The target is bacterial uL23, a protein of the large ribosomal subunit. The sequence used, which may cover only part of the protein, is: MTLEAAEIVLRPVISEKSMDQTQRGKYTFAVHDDANKFQIADAVEELFKVTVLEVNVLTTRPKESRSRRRGATKGRTSPWKKAVVTVGPNDKIEFFEGV

The starting binder is a helical minibinder of 94 residues: SMRLLSLLMAFFFAHNILRVLYRRLARVKREGGKGAPAQIRRLERLIRAYMRRARRLERMTMEVAAEEEDEDTKRMVKAIVKASKAQLQRVINQ

Predicted complex (target, then binder):
Amino acid sequence: MTLEAAEIVLRPVISEKSMDQTQRGKYTFAVHDDANKFQIADAVEELFKVTVLEVNVLTTRPKESRSRRRGATKGRTSPWKKAVVTVGPNDKIEFFEGV
Amino acid sequence: SMRLLSLLMAFFFAHNILRVLYRRLARVKREGGKGAPAQIRRLERLIRAYMRRARRLERMTMEVAAEEEDEDTKRMVKAIVKASKAQLQRVINQ
Repeated sequence: MTLEAAEIVLRPVISEKSMDQTQRGKYTFAVHDDANKFQIADAVEELFKVTVLEVNVLTTRPKESRSRRRGATKGRTSPWKKAVVTVGPNDKIEFFEGV
Repeated sequence: SMRLLSLLMAFFFAHNILRVLYRRLARVKREGGKGAPAQIRRLERLIRAYMRRARRLERMTMEVAAEEEDEDTKRMVKAIVKASKAQLQRVINQ
């Protein structure tokens, strides 16, 4: 089964840290659990037409809710994967492109 | 606000992906081949999922923007959302 680029790169991760990293050509995305760094690099290059120099993959640990005894409401127990993607010095990912 | 920015960026990202998916769908339909029906079904499923996500993000973005005191910010958010939807419609119509 071949994953589409849109199945690999799920959403941007936006925080003060990730926004600051864009000044250094680094962009953070939530990515498919089964995607490896090479597939992520290819997907980002396809979606954004940039050259990817490096991909760093981390698996997040969601914080447990205050108590596991919270009845029917469960916190998110599944880790999710994020990738910090470094692009070439003359490339950038414009989130508001075309506006 | 960081919340408004996060929602707006997620909304715009979903629209960028939709444009890619629609262009890919048009290409697969035009070129055909043995795998085309399955690929078309997969792409249409992805498009439906992203459309639902984009609509929710639009609503959330506009709700948060409505609480902004700055009228220029409200106008800017409205303009961005409107422009993004127009860009998507042009891709769909191609």

The site on the target includes the acidic residues E4, E7 and E46, a largely nonpolar surface around A6, V9, L10, P12, I14, L47 and F48, and the C-terminal loop from E94 to V99. Binder helix 1 lies across this site, helix 2 meets the target's N-terminal region, and helix 3 reaches the C-terminal loop. All structures and changes in binding described here are predicted by computation, and none is measured.

For the R42W mutant, predicted affinity falls relative to the starting design. In binder helix 2, R42 forms a salt bridge with target E7 and a hydrogen bond to the backbone of target T2. Tryptophan cannot supply that charge, a plausible cause, although the mutant yields no reliable pose to inspect.

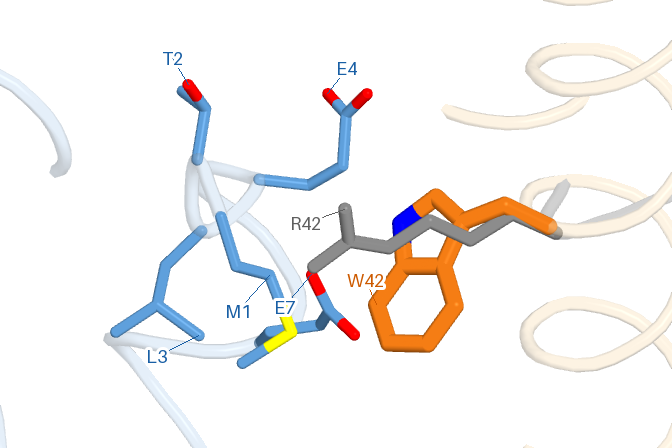
R42W overlaid on the earlier pose, with the old side chain gray, the new one orange and target residues, including T2, E4 and E7, blue. Only one of the repeated predictions is pictured each time, with dashes for its possible hydrogen bonds; only those that persist from model to model count as bonds in the text.

R45I is predicted to leave binding as it is. Neither arginine nor isoleucine makes a lasting contact with the target from this helix 2 position, and the starting design remains the current lead.

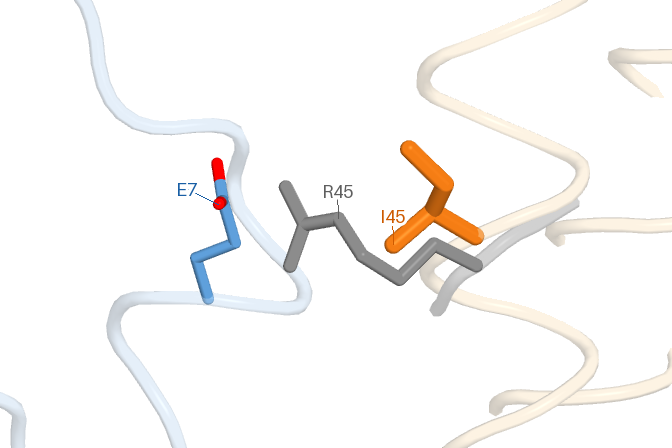
R45I beside target E7.

The model estimates that L46K diminishes binding. L46, in binder helix 2, rests against target E4 and E7. Lysine might seem suited to these acidic neighbours, but the mutant cannot be placed with confidence. Nonpolar packing against the glutamate side chains may matter more here than an added charge.

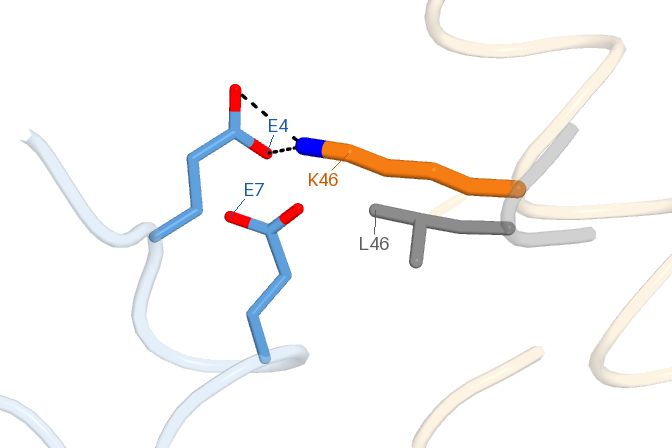
L46K with target E4 and E7.

The R42K mutant is expected to bind more tightly than the current lead. Lysine keeps the hydrogen bond to target T2 and the salt bridge with E7, and also lies against E4, while binder R45 gains its own salt bridge to E7. These additions may explain the improvement, and R42K is carried forward.

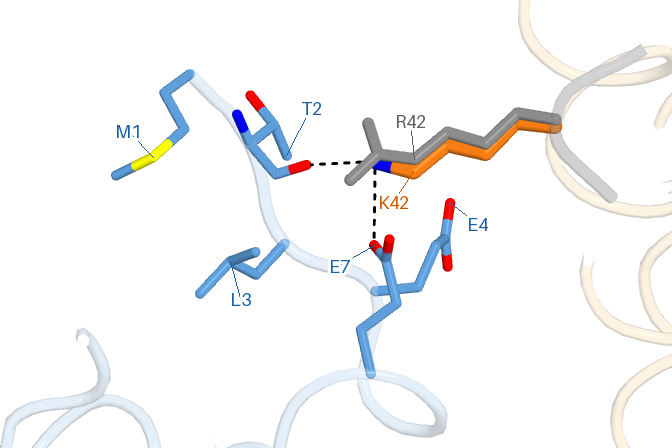
R42K with target T2, E4 and E7.

According to the prediction, the Y50W mutant binds better than the current lead. Y50, in binder helix 2, hydrogen-bonds to the target backbone at A6 and L10. Tryptophan retains the bond to A6 and packs against L10, suggesting that its larger ring suits this nonpolar surface. Binder R45 loses its salt bridge and binder R53 now lies near the like-charged target R11, but the substitution is kept.

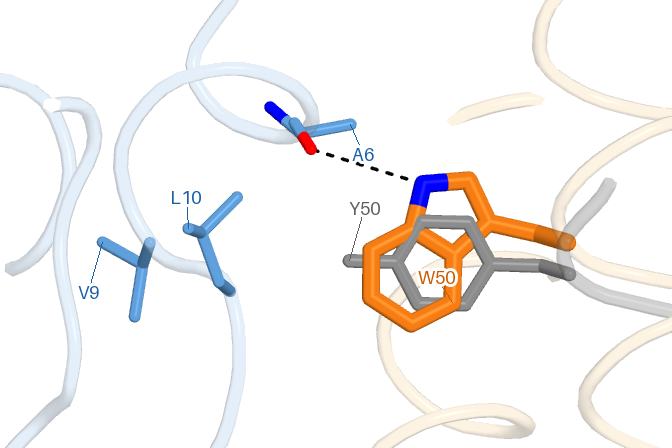
Y50W with target A6, V9 and L10.

The K42A substitution seems to hurt predicted binding. Alanine gives up the lysine's contacts with target T2, E4 and E7, and binder Q39 loses a hydrogen bond to E4. Together with the tryptophan result, this suggests that the position needs both reach and positive charge.

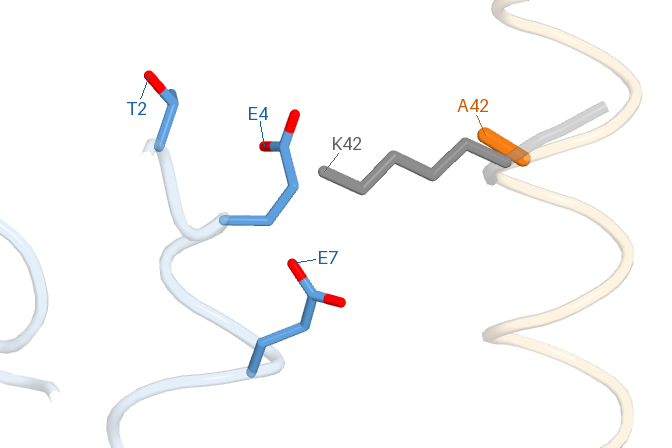
K42A with target T2, E4 and E7.

For the K42R mutant, computed affinity stays about level. Arginine now makes the same contacts as lysine with target T2, E4 and E7. The earlier advantage of lysine thus does not recur with binder W50 present, and either basic residue appears adequate. The current lead retains K42.

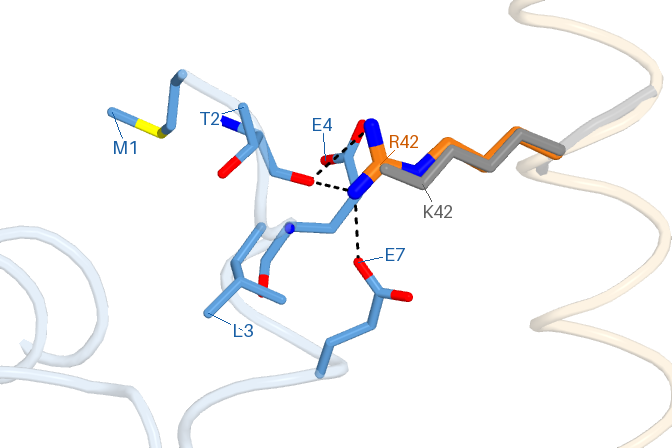
K42R with target T2, E4 and E7.

L21I, in binder helix 1, leaves modelled binding essentially unchanged. Both isomers touch target A6, whose small methyl group apparently accepts either shape of aliphatic partner. Leucine stays.

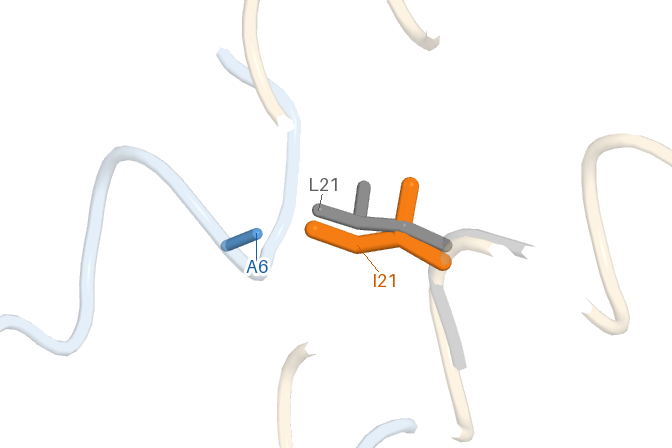
L21I beside target A6.

The model estimates that L21R greatly diminishes binding. The leucine's contact with target A6 gives way to a complex with no dependable pose. Since isoleucine is tolerated, the likely difficulty is a long, charged side chain at a nonpolar contact, despite the target glutamates nearby.

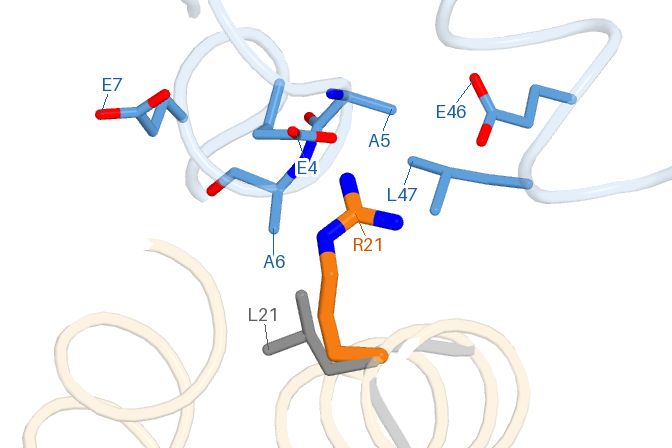
L21R overlaid on the earlier pose, with target E4, A6, E7, E46 and L47.

The R53D mutant is expected to bind about as tightly as the current lead. R53, in binder helix 2, hydrogen-bonds to the backbone of target L10 but sits near target R11. Aspartate makes no persistent contact, and binder F13 also loses touch with L10. Relief of charge repulsion may offset these losses.

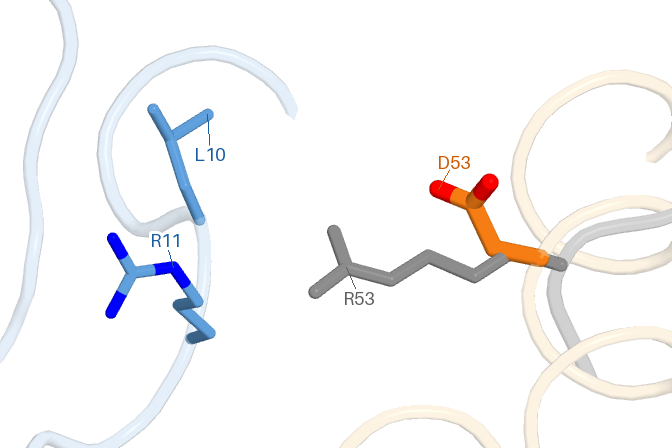
R53D with target L10 and R11.

According to the prediction, the R53S mutant binds much like the current lead. Serine also removes both the bond to target L10 and the positive charge near target R11. The similar result with a neutral residue suggests that the arginine contributes little on balance, though it is retained.

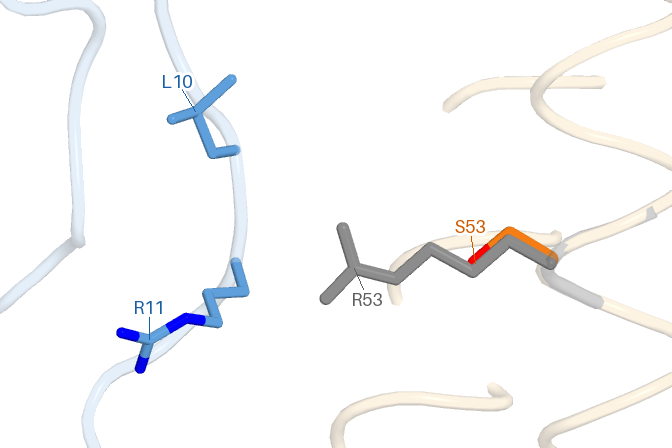
R53S with target L10 and R11.

The Q39S substitution seems to do little to predicted binding. The shorter serine loses the hydrogen bond from binder helix 2 to target E4, which implies that this bond is dispensable. The current lead is unchanged.

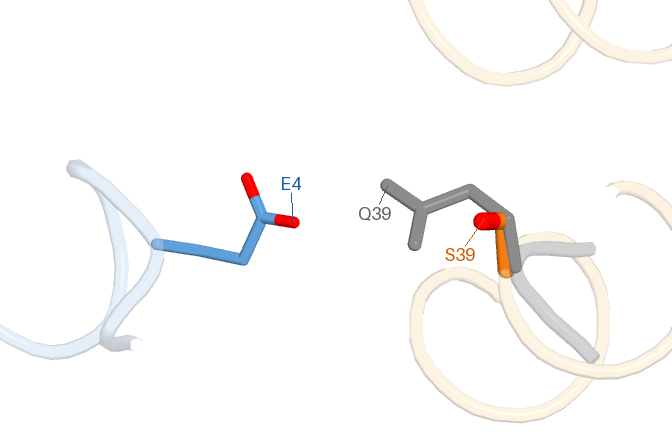
Q39S beside target E4.

For the F12L mutant, predicted affinity rises. In the current lead, F12 of binder helix 1 touches only target F95, whereas leucine reaches both F95 and F96. Elsewhere, binder L5 meets target I14, binder R19 bonds to the backbone of target E97, and binder Q87 meets target G98, while binder I17 leaves target A6. The smaller side chain may let the C-terminal loop settle more closely, and F12L is adopted.

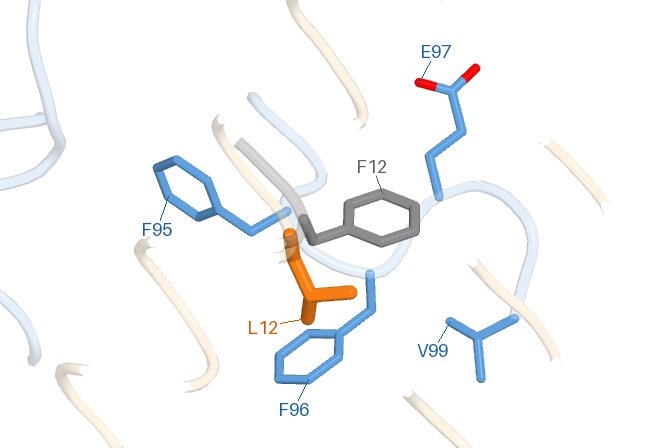
F12L with target F95, F96, E97 and V99.

F13E is predicted to weaken binding severely. From binder helix 1, F13 nestles among target V9, L10, R11, P12, F29, F48 and F95. No trustworthy pose emerges with glutamate, probably because it removes extensive packing and would bury a charge in a largely hydrophobic pocket.

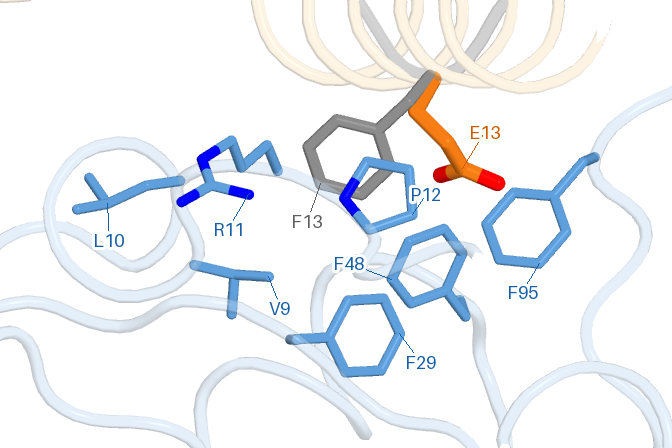
F13E overlaid on the earlier pose, with target V9 to P12, F29, F48 and F95.

The model estimates that R24K boosts binding. Both residues form salt bridges from binder helix 1 to target E4 and E46, so the local contacts do not explain the gain. Binder N16 picks up contacts with target L47 and F48, and binder I17 returns to target A6, while binder R19 and Q87 lose their recent contacts with the C-terminal loop. The mutant becomes the current lead.

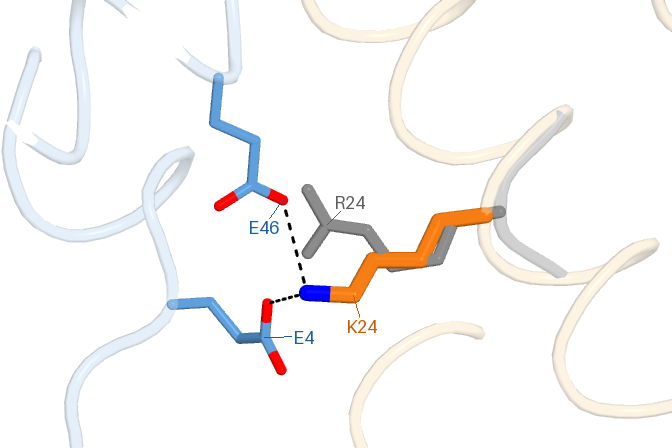
R24K with target E4 and E46.

The A10Q+N16I mutant is expected to bind more tightly than the current lead. In binder helix 1, glutamine packs against target P12, which alanine only grazes. Isoleucine gives up the asparagine's hydrogen bond to the backbone of target L47, keeps contact with F48 and adds F95, a plausible match of aliphatic and aromatic surfaces. Binder W50 also gains packing against target A6. Both substitutions are kept, and neither can be credited separately.

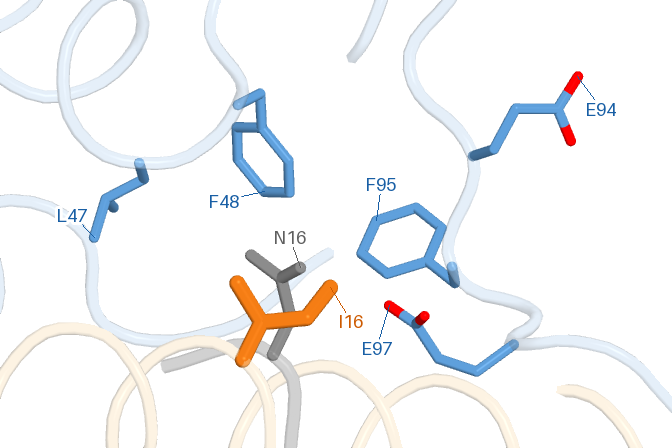
N16I with target L47, F48, E94, F95 and E97.

According to the prediction, the Q10E+Q87R mutant binds about as well as the current lead. Glutamate keeps the contact with target P12 and extends it to R11. In binder helix 3, arginine hydrogen-bonds to the backbone of target E97, which glutamine scarcely reaches. The added contacts bring no net computed benefit, and the pair is not adopted.

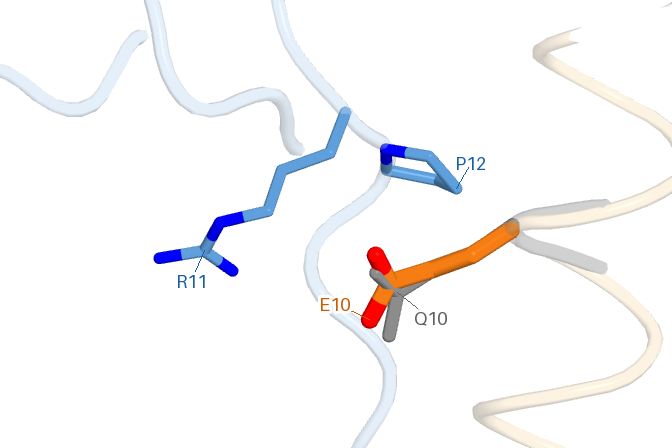
Q10E with target R11 and P12.

The A83R substitution seems to make little difference to modelled binding. Alanine in binder helix 3 only brushes target G98, whereas arginine lies against target V99. Contact with the very end of the target chain may be worth little, and alanine stays.

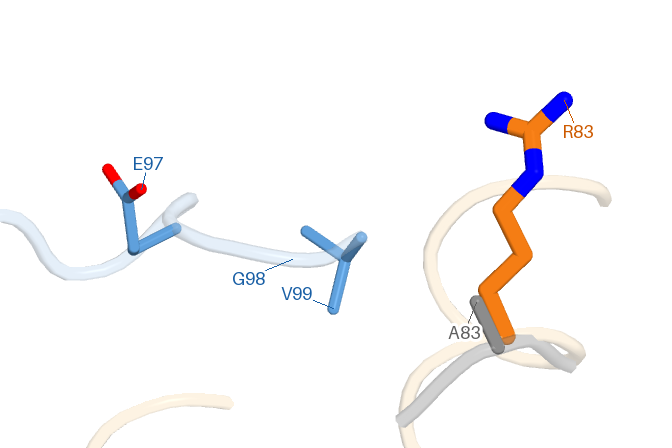
A83R with target E97, G98 and V99.

The best design overall carries A10Q+F12L+N16I+R24K+R42K+Y50W. Its interface is modelled with confidence, and it is predicted to bind far better than the starting design. Its sequence is: SMRLLSLLMQFLFAHIILRVLYRKLARVKREGGKGAPAQIRKLERLIRAWMRRARRLERMTMEVAAEEEDEDTKRMVKAIVKASKAQLQRVINQ

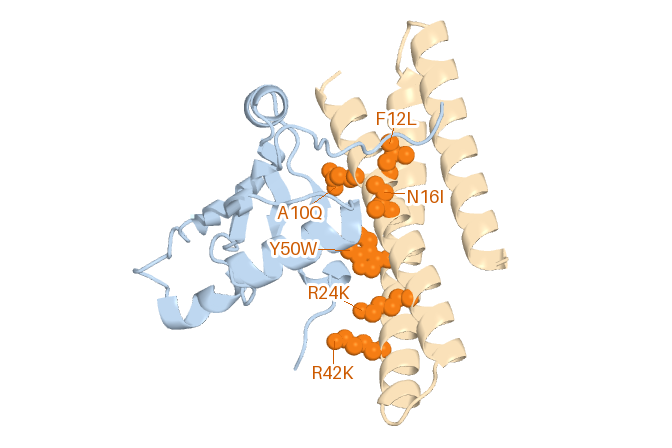
The final complex, with the target pale blue, the binder pale orange and side chains that differ from the start as orange spheres.

The predictions favor a binder with a nonpolar face along helix 1. Its centre is F13, seated among target V9 to P12, F48 and F95. Beside it, leucine is preferred to phenylalanine at binder position 12, against target F95 and F96, and binder Q10 and I16 are favored as a pair. Binder position 21 takes leucine or isoleucine against target A6. On helix 2, the predictions favor leucine over lysine at 46 and tryptophan over tyrosine at 50.

Positive charge is favored where it pairs with the target's glutamates: lysine at binder position 24, near target E4, and lysine or arginine at 42, near target E7. The substitutions tried at binder positions 39, 45, 53 and 83 matter little, as does Q10E+Q87R. What the predictions advise against is losing the basic side chain at 42 or placing charge at the packing positions, namely 46 and, above all, 13 and 21.